Scientist: What surface of the target, a DNA polymerase beta domain protein region from Roseiflexus, does our antibody Fv cover?

Colleague: A patch of helices, strands and loops, mixing hydrophobic side chains with acids and amides. Every structure and binding effect we discuss comes from computation, not experiment.

Scientist: The target sequence is MKWPDAQTVERALREWAQALAEQHSSVVRVGYIGSYARGDWGVGSDVDVVLIIAQSDLPFEQRAAAWDTTSLPVPVDLLVYTLDEWQNLPRDSRFAQVVEREARWVWER

The starting binder is VH: QVQLQQPGAELVKPGASVKLSCKASGYTSTESLINWVKQRPGQGLEWIGNILSSGTYTHYNEKFKNKATLTVDTSSSTAYMQLSSLTSDDSAVYYCANSLTNNYYWGQGTLVTVSA VL: DIVMTQAAPSVPVTPGESVSISCRSSKSLLNKYDITLLYWFLQRPGQSPQLLIYRISNRASGVPDRFSGSGSGTAFTLRISRVEAEDVGVYYCLQAMELPYTFGAGTKLELK

Here is the predicted structure of the unmutated complex.
């Protein structure tokens, strides 16, 4: 069985993000990082999705469960940030450096 | 350098409405939140609400939900706050403020005076 | 609503002294992902507020290093070492962790 390639995953993400933003006025930006963004994915790879929303009433660790990713062709590791959090992301953190180096943005409002 | 331009003053009558502007310049088209803040004379700062620069999402402090309406004209990069049913309690300076990466920019404020 | 308390409404200071201004939140602002949206602003007389500190302890661009922020959980402190005359004004903390965003009532720094 063939595992979905980067083109397939990115196309699905663009469609998912477009639909998500149409349903949710708070969606600001959608992108992905990790092995699919670097191009070193393999069989069993997840896609690491970054979702930026205007605000949330949920603590960070509970946000991912509120978003339906089941239409995507691979397992999803979803990180949901508010816009204020994103704008205050520590620039010297490991995560900020990963985003700067490899993030691929598929939808922006 | 980001700039938020607000008119200096508005004189209005009780019961009327006023629409305050906040024109943004000096930054890219990156989505941001535009906050509105009230300060009565000699008093502290009170958050009214915010709006995405696209205009698609707003949130209001419950205290202001029936007083303020936030909008954006994206073609002119101008945010607006309409204050309705004005009373003397609405006399204050109103700031717009834009939270951006590692910064927070403030307009100079608009003094609203509600007077018969 | 998270209530932000600045217990001292004013603090008298002599130029050259160091001073601390406190701000306490009614709810913990702990964020296990190290993004605590706690700001400090200075409003000088007749001016709009200006950002001093973001994320508890990070100085905004152009802010002198005599300003520092610290704290965690429910207790936050702005420290001004070697106070200068230009530091006079009202200092506000702001939390943006949950809606509605709330300011402290302000602490006025006054020269003795």
């Amino acid at each position: 069985m063939k595992w979905p390639d980067a083109q397939t995953v990115e196309r699905a993400l663009r469609e998912w993000a477009q639909a998500l933003a149409e349903q949710h006025s708070s969606v600001v930006r959608v992108g992905y990082i990790g092995s699919y963004a670097r191009g070193d994915w393999g069989v069993g790879s997840d896609v690491d999705v970054v979702l930026i929303i205007a605000q949330s009433d949920l603590p960070f660790e509970q946000r991912a469960a509120a978003w339906d990713t089941t239409s995507l062709p691979v397992p999803v590791d979803l990180l949901v940030y508010t816009l204020d959090e994103w704008q205050n992301l520590p620039r010297d953190s490991r995560f900020a450096q990963v985003v700067e180096r490899e993030a691929r943005w598929v939808w922006e409002r | 350098q980001v700039q938020l331009q607000q008119p200096g003053a508005e004189l209005v009558k009780p019961g009327a409405s006023v629409k305050l502007s906040c024109k943004a310049s000096g930054y890219t088209s990156t989505e941001s939140l535009i906050n509105w803040v009230k300060q009565r004379p000699g008093q502290g700062l009170e958050w009214i609400g915010n709006i995405l620069s696209s205009g698609t999402y707003t949130h209001y402090n419950e205290k202001f939900k029936n007083k303020a309406t936030l909008t954006v004209d994206t073609s002119s990069s101008t945010a607006y706050m309409q204050l309705s049913s004005l009373t003397s309690d609405d006399s204050a300076v109103y700031y717009c403020a834009n939270s951006l990466t590692n910064n927070y920019y403030w307009g100079q404020g608009t003094l609203v005076t509600v007077s018969a | 609503d998270i209530v932000m308390t600045q217990a001292a409404p004013s603090v008298p200071v002599t130029p050259g002294e160091s001073v601390s201004i406190s701000c306490r939140s009614s709810k913990s602002l702990l964020n296990k992902y190290d993004i605590t949206l706690l700001y400090w602003f200075l409003q000088r007389p007749g001016q709009s507020p200006q950002l001093l500190i973001y994320r508890i302890s990070n100085r905004a661009s152009g802010v002198p290093d005599r300003f520092s922020g610290s704290g965690s959980g429910t207790a936050f402190t702005l420290r001004i070492s070697r106070v200068e005359a230009e530091d006079v004004g009202v200092y506000y903390c702001l939390q943006a962790m949950e809606l509605p965003y709330t300011f402290g009532a302000g602490t006025k720094l006054e020269l003795k």

Numbering runs sequentially along each chain. Binder residues carry VH or VL; the rest are the target's.

The first trial is VH S99→T in CDR-H3, where serine hydrogen-bonds to D84. Is it deleterious to binding?

Colleague: Yes, severely, by prediction. No reliable binding arrangement emerges. Threonine keeps the hydroxyl, so its extra methyl may fit poorly in this particular setting.

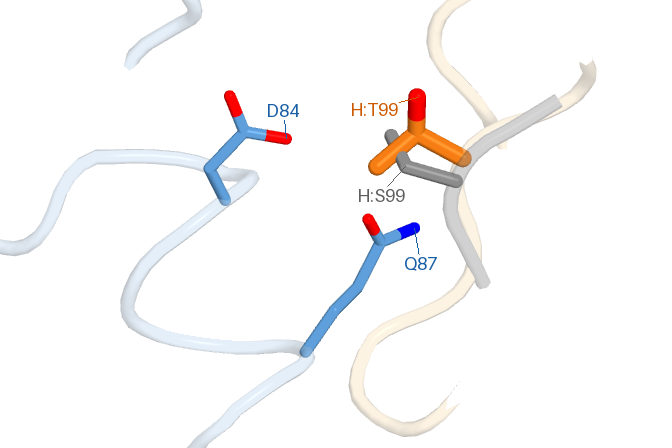
VH S99→T overlaid on the earlier pose near D84 and Q87, with the old side chain gray, the new one orange and target residues blue. These views use one predicted model apiece and draw its polar contacts as dashes; only those that persist from model to model count as bonds in the text.

Scientist: VL Y101 in CDR-L3 also hydrogen-bonds to D84. With VL Y101→F, would the complex be more or less stable?

Colleague: Much less stable in the model, with no convincing pose. Phenylalanine lacks the hydroxyl, which suggests that the D84 carboxylate needs a polar partner here.

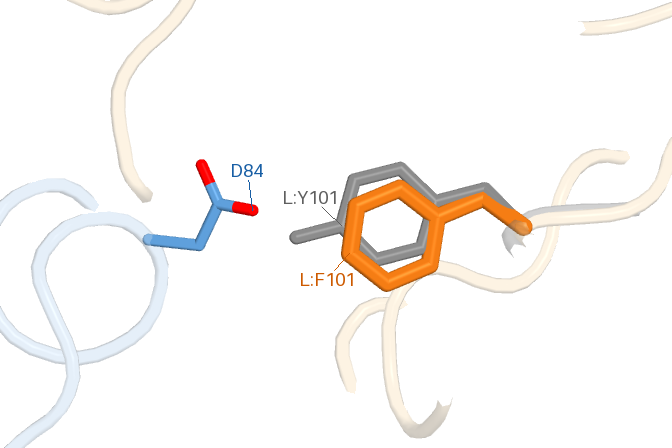
VL Y101→F overlaid on the earlier pose beside D84.

Scientist: Next come VH L33→F, VH L100→I, VH T101→D and VL Y33→N together. VH L33 rests against L83, VH L100 and VH T101 graze Q87, and VL Y33 lies against F60. Where does this variant land?

Colleague: Far below the starting design in predicted binding, and without a dependable pose. Disturbed hydrophobic packing is plausible, but no single mutation can be blamed.

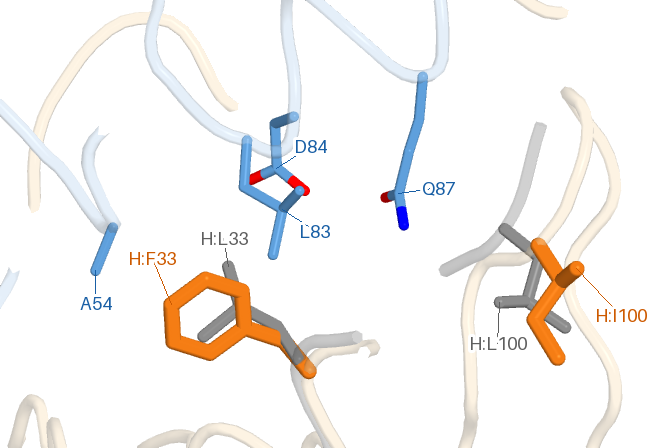
VH L33→F and VH L100→I overlaid on the earlier pose near A54, L83, D84 and Q87.

Scientist: VL N31 in CDR-L1 has no lasting target contact. Would VL N31→H be expected to raise or lower binding?

Colleague: Raise it, most likely. Histidine lies against F60 and hydrogen-bonds to E85; its polar ring seems to suit an aromatic neighbor and an acid at once. VL K32 also gains contact with F60, VL I35 with N88, and VH Y57 with S25. This becomes the current lead.

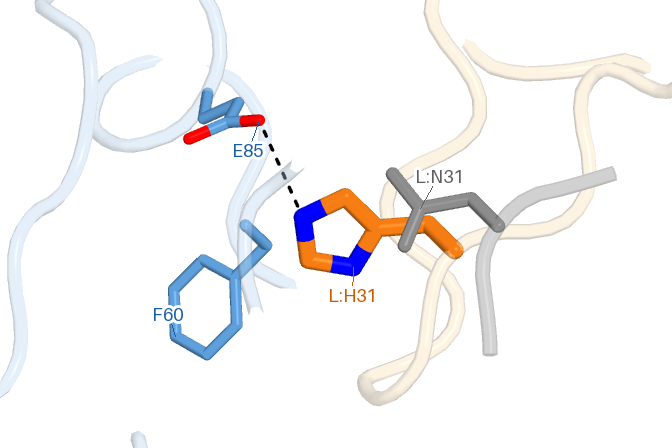
VL N31→H with F60 and E85.

Scientist: VH T101 in CDR-H3 only brushes Q87. Does VH T101→Y make a weaker or stronger partner than the current lead?

Colleague: Far weaker, the prediction says, and it cannot be placed with confidence. This version of the loop may struggle to accommodate the ring, though the contacts don't settle that.

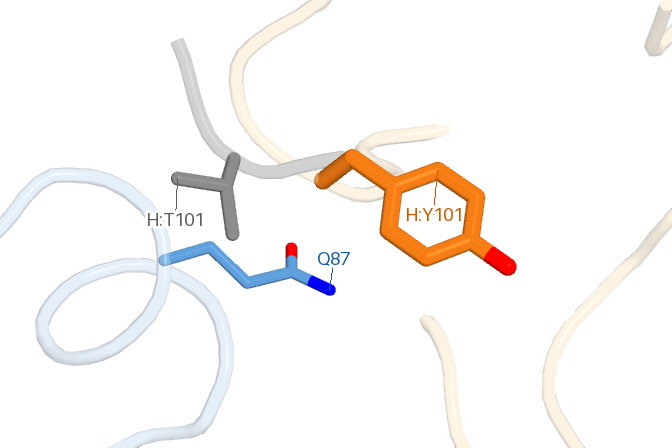
VH T101→Y beside Q87.

Scientist: In the current lead, VH S99 just skims D84 and Q87. Is VH S99→T deleterious in this background?

Colleague: Yes, the computed loss is again large, with no trustworthy pose. Such light contacts don't explain it; perhaps branching disturbs the loop's shape here.

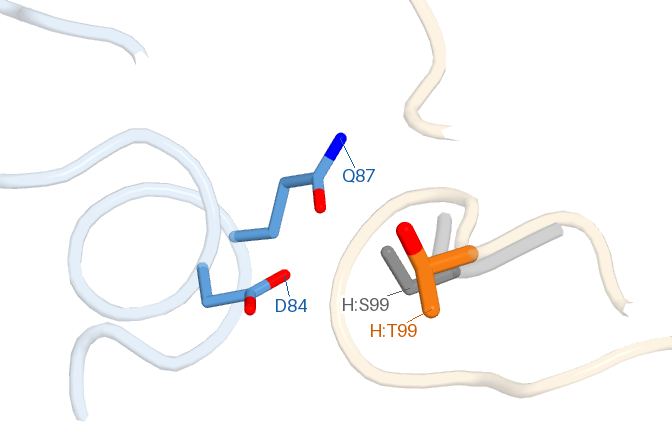
VH S99→T overlaid on the earlier pose near D84 and Q87.

Scientist: Would VH L33→H, replacing the CDR-H1 leucine against L83, make the complex more or less stable?

Colleague: Far less stable, as modelled, and the binder finds no clear placement. A flat, polar ring is probably a poor substitute for leucine against another leucine.

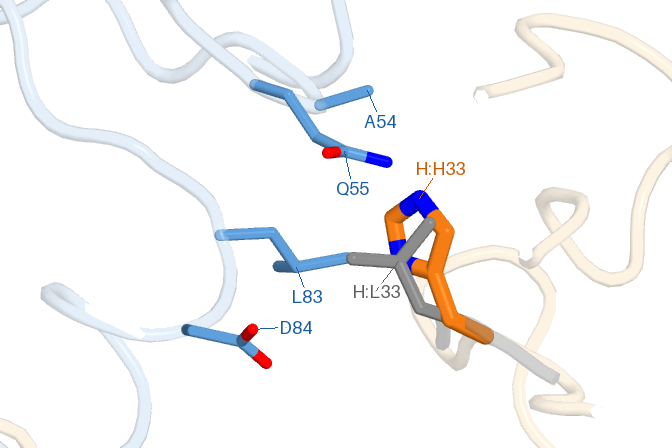
VH L33→H overlaid on the earlier pose near A54, Q55, L83 and D84.

Scientist: VL K32 in CDR-L1 leans on F60. Where does VL K32→L land relative to the current lead?

Colleague: Far below it in the predictions, with the pose left uncertain. Leucine might seem suited to phenylalanine, but lysine's reach or its charge near E61 may matter more.

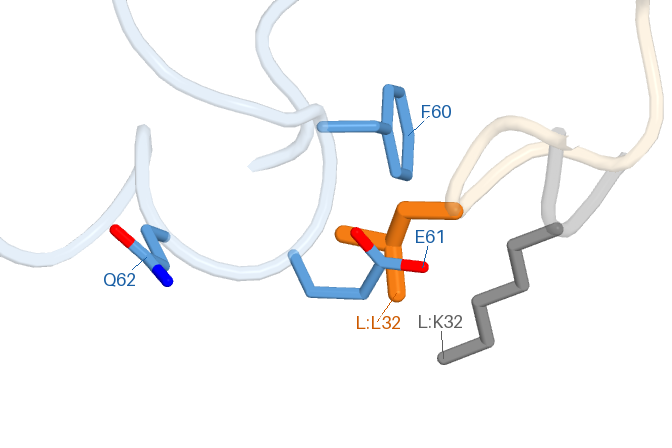
VL K32→L overlaid on the earlier pose near F60, E61 and Q62.

Scientist: VL L37, also in CDR-L1, nestles against D84, E85 and N88. Would VL L37→D raise or lower binding?

Colleague: It is expected to lower it sharply. The binder adopts another pose, with aspartate touching P59 and hydrogen-bonding to the F60 backbone. Repulsion from D84 and E85 probably disfavors the original placement.

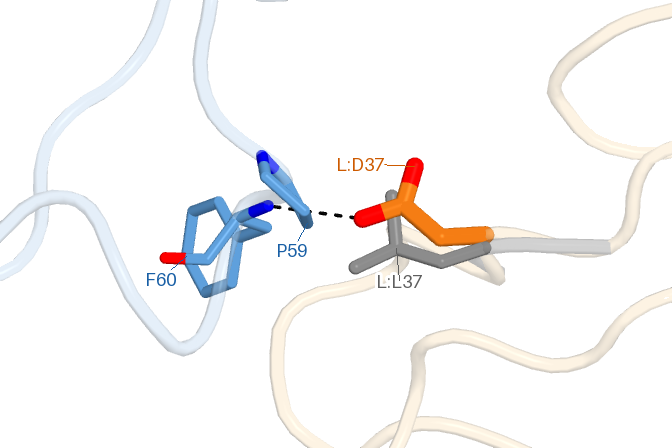
VL L37→D near P59 and F60, with the old binder overlaid on the new pose.

Scientist: VL L99 in CDR-L3 contacts Q55. Is the VL L99→I variant a weaker or stronger partner?

Colleague: Apparently neither, by prediction. Isoleucine keeps Q55 and adds D57, but a hydrophobic contact with an acid probably offers little. The current lead stays.

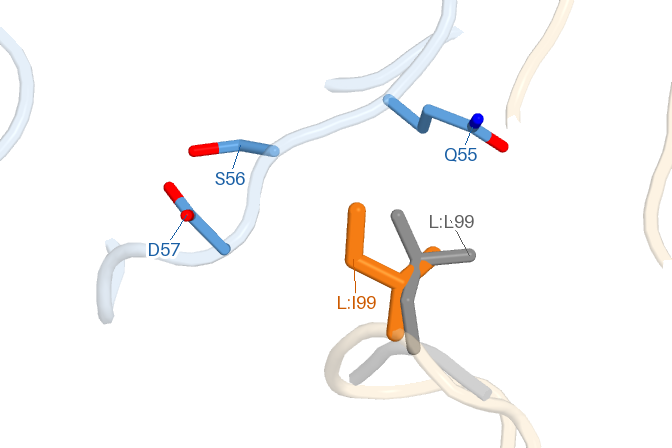
VL L99→I with Q55, S56 and D57.

Scientist: Now take VH L100→S, VL H31→K, VL D34→V and VL R55→V. VH L100 grazes Q87, VL H31 engages F60 and E85, and VL D34 brushes P90. VL R55 lies against N88 and P90 and hydrogen-bonds to the N88 backbone. Is the set deleterious?

Colleague: Yes, heavily so in the model, and the pose moves. VH S100 still grazes Q87 and VL V34 reaches F60 and E85, but VL K31 has no steady contact and VL V55 retains only packing with N88. The lost hydrogen bonds may contribute, although the mutations aren't separated.

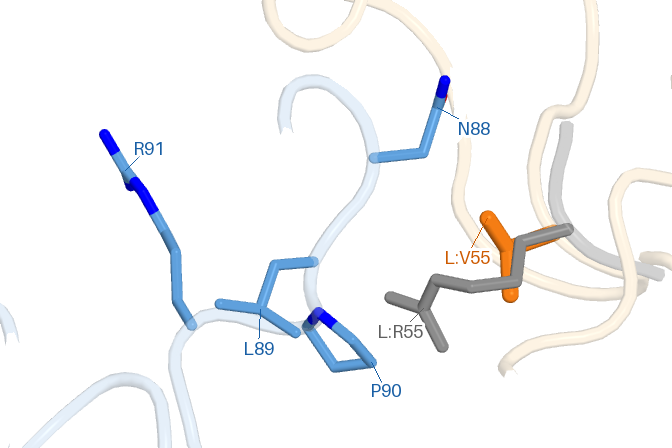
VL R55→V with N88, L89, P90 and R91.

Scientist: VL Y101→K replaces the tyrosine that hydrogen-bonds to D84. Is the complex more or less stable?

Colleague: More stable, according to the prediction. Lysine forms a salt bridge with D84, although VL K32 loses contact with F60. Unlike phenylalanine, it still offers the acid a donor, and the added positive charge likely explains the gain. This is now the current lead.

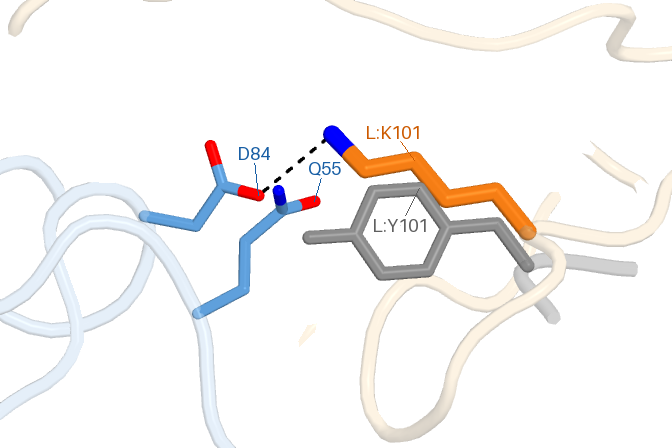
VL Y101→K with Q55 and D84.

Scientist: Here the VH S99 backbone hydrogen-bonds to Q87. Where does VH S99→T land this time?

Colleague: On par in predicted binding, so it isn't adopted. Threonine keeps that bond and adds a side-chain hydrogen bond to Q87. The earlier penalty has gone with VL K101 present, suggesting that this position's tolerance depends on its surroundings.

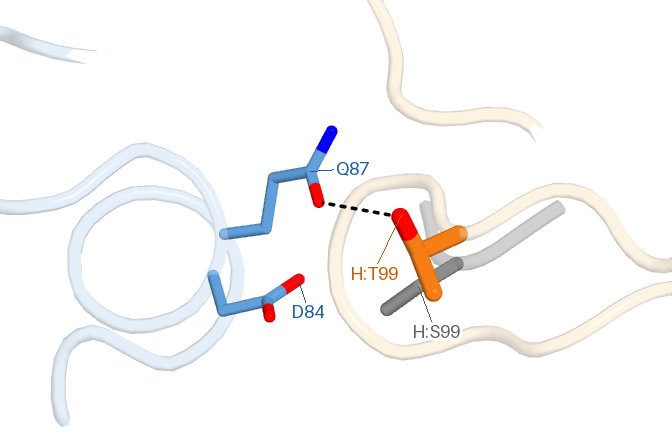
VH S99→T with D84 and Q87.

Scientist: Consider VH T56→S, VH S99→T, VL Y33→L and VL L99→S. VH T56 in CDR-H2 hydrogen-bonds with S25 and touches R109, VH S99 bonds to Q87, VL Y33 meets F60, and VL L99 meets Q55. Would the combination raise or lower binding?

Colleague: The model expects it to rise, making this the current lead. VH S56 keeps its contacts and adds a hydrogen bond to R109, VH T99 again bonds to Q87, and VL L33 spans F60 and Y81. VL S99 largely withdraws from Q55, which gains packing from VH H59 but loses a hydrogen bond from VH N50. The R109 bond and broader hydrophobic contact may help, but no mutation earns individual credit; VH S99→T alone was neutral.

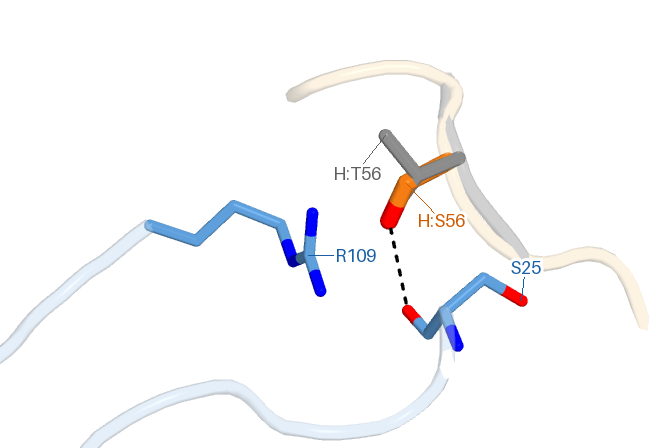
VH T56→S with S25 and R109.

Scientist: What about VH L33→A, VH Y57→F, VH L100→P and VL Y39→S? VH L33 contacts L83, VH Y57 covers S25, S26, A54 and Q55, VH L100 skims Q87, and VL Y39 hydrogen-bonds to N88. Weaker or stronger?

Colleague: Much weaker, it appears from the model. The binder shifts, none of the new residues holds a steady contact, and VH T99 and VH N102 lose their Q87 bonds. Smaller side chains and a proline in CDR-H3 could all contribute.

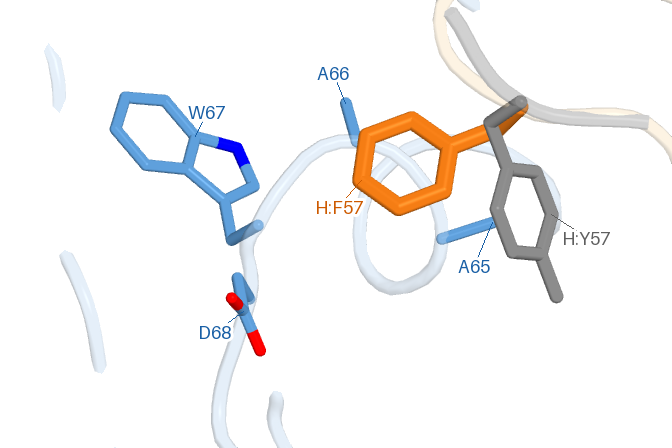
VH Y57→F with A65, A66, W67 and D68, the old binder overlaid on the new pose.

Scientist: Another trial combines VH E31→K, VH L52→I, VH Y57→L and VH N102→L. VH E31 touches V28, VH L52 touches V28 and A54, VH Y57 covers the same patch as before, and VH N102 shares a backbone hydrogen bond with Q87. Is that deleterious?

Colleague: Yes, the predicted drop is large. VH K31 gains a salt bridge to E108 and hydrogen bonds with Q87 and R109. But VH I52 loses A54, VH L57 loses Q55, and VH L102 trades the Q87 bond for packing on N88. VH S56 also releases S25, and VH S54 leaves R109. The new contacts seemingly cannot compensate for a loosened CDR-H2.

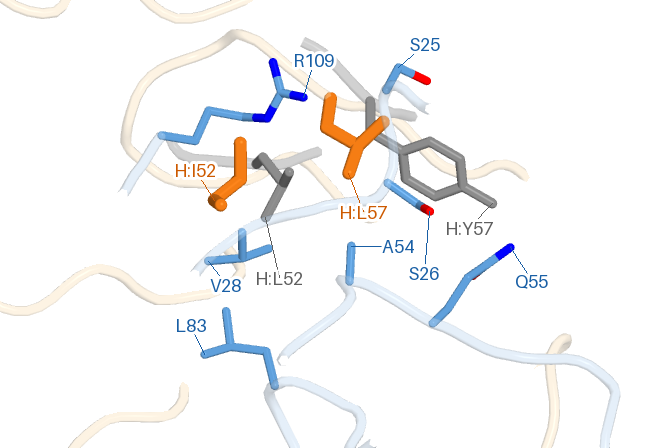
VH Y57→L and VH L52→I with S25, S26, V28, A54, Q55, L83 and R109.

Scientist: Take VH T99→S, VH L100→I, VH T101→Y and VL L33→N. VH T99 hydrogen-bonds to Q87, the next two residues graze it, and VL L33 sits against F60 and Y81. More or less stable?

Colleague: Less stable, as computed. VH S99 bonds to N88, VH I100 rests on Q87, and VH Y101, accommodated here, pairs with the Q87 backbone. VL N33 hydrogen-bonds to Y81 but gives up F60. Again CDR-H2 loses its S25 bonds and the VH S54 contact with R109. Those losses may outweigh the gains, though the cause isn't isolated.

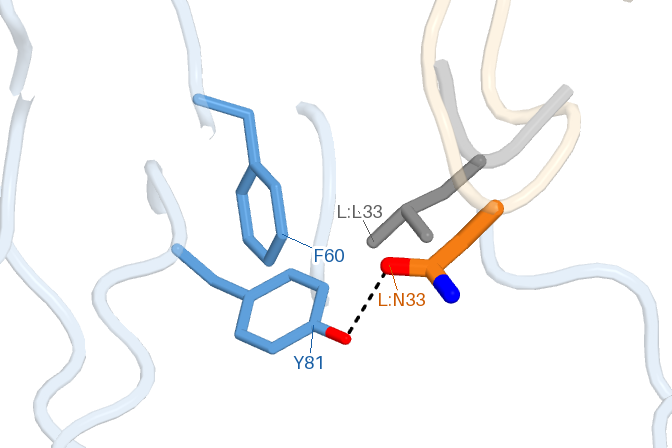
VL L33→N with F60 and Y81.

Scientist: Which design is best overall?

Colleague: The current lead, with a confidently modelled interface and far better predicted binding than the start. It carries VH T56→S, VH S99→T, VL N31→H, VL Y33→L, VL L99→S and VL Y101→K.

Its sequence is VH: QVQLQQPGAELVKPGASVKLSCKASGYTSTESLINWVKQRPGQGLEWIGNILSSGSYTHYNEKFKNKATLTVDTSSSTAYMQLSSLTSDDSAVYYCANTLTNNYYWGQGTLVTVSA VL: DIVMTQAAPSVPVTPGESVSISCRSSKSLLHKLDITLLYWFLQRPGQSPQLLIYRISNRASGVPDRFSGSGSGTAFTLRISRVEAEDVGVYYCLQAMESPKTFGAGTKLELK

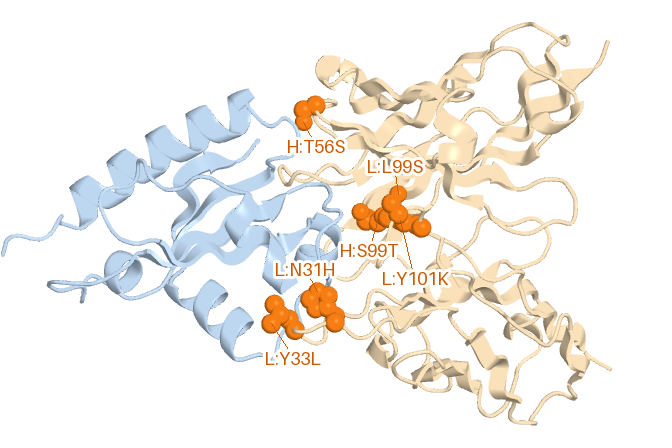
The final complex, with the target pale blue, the binder pale orange and side chains differing from the start as orange spheres.

Scientist: So what does this target want from a binder?

Colleague: The predictions favor donors facing its acids: lysine at VL 101 for D84 and histidine at VL 31 for E85. They favor leucine at VH 33 against L83, leucine at VL 37 against D84, E85 and N88, and lysine at VL 32 beside E61.

Other preferences rest on contacts and combined mutations, so they are less certain. These include a hydrophobic side chain at VL 33 for F60 and Y81, a small hydroxyl at VH 56 for S25 and R109, and packing from VH L52 and VH Y57 around A54. Hydrogen bonds from CDR-H3 to Q87, and from VL Y39 and VL R55 to N88, also look worth keeping.

The predictions argue against an acid at VL 37, a nonpolar ring at VL 101, histidine at VH 33, and new contacts that come at the expense of CDR-H2's hold on S25.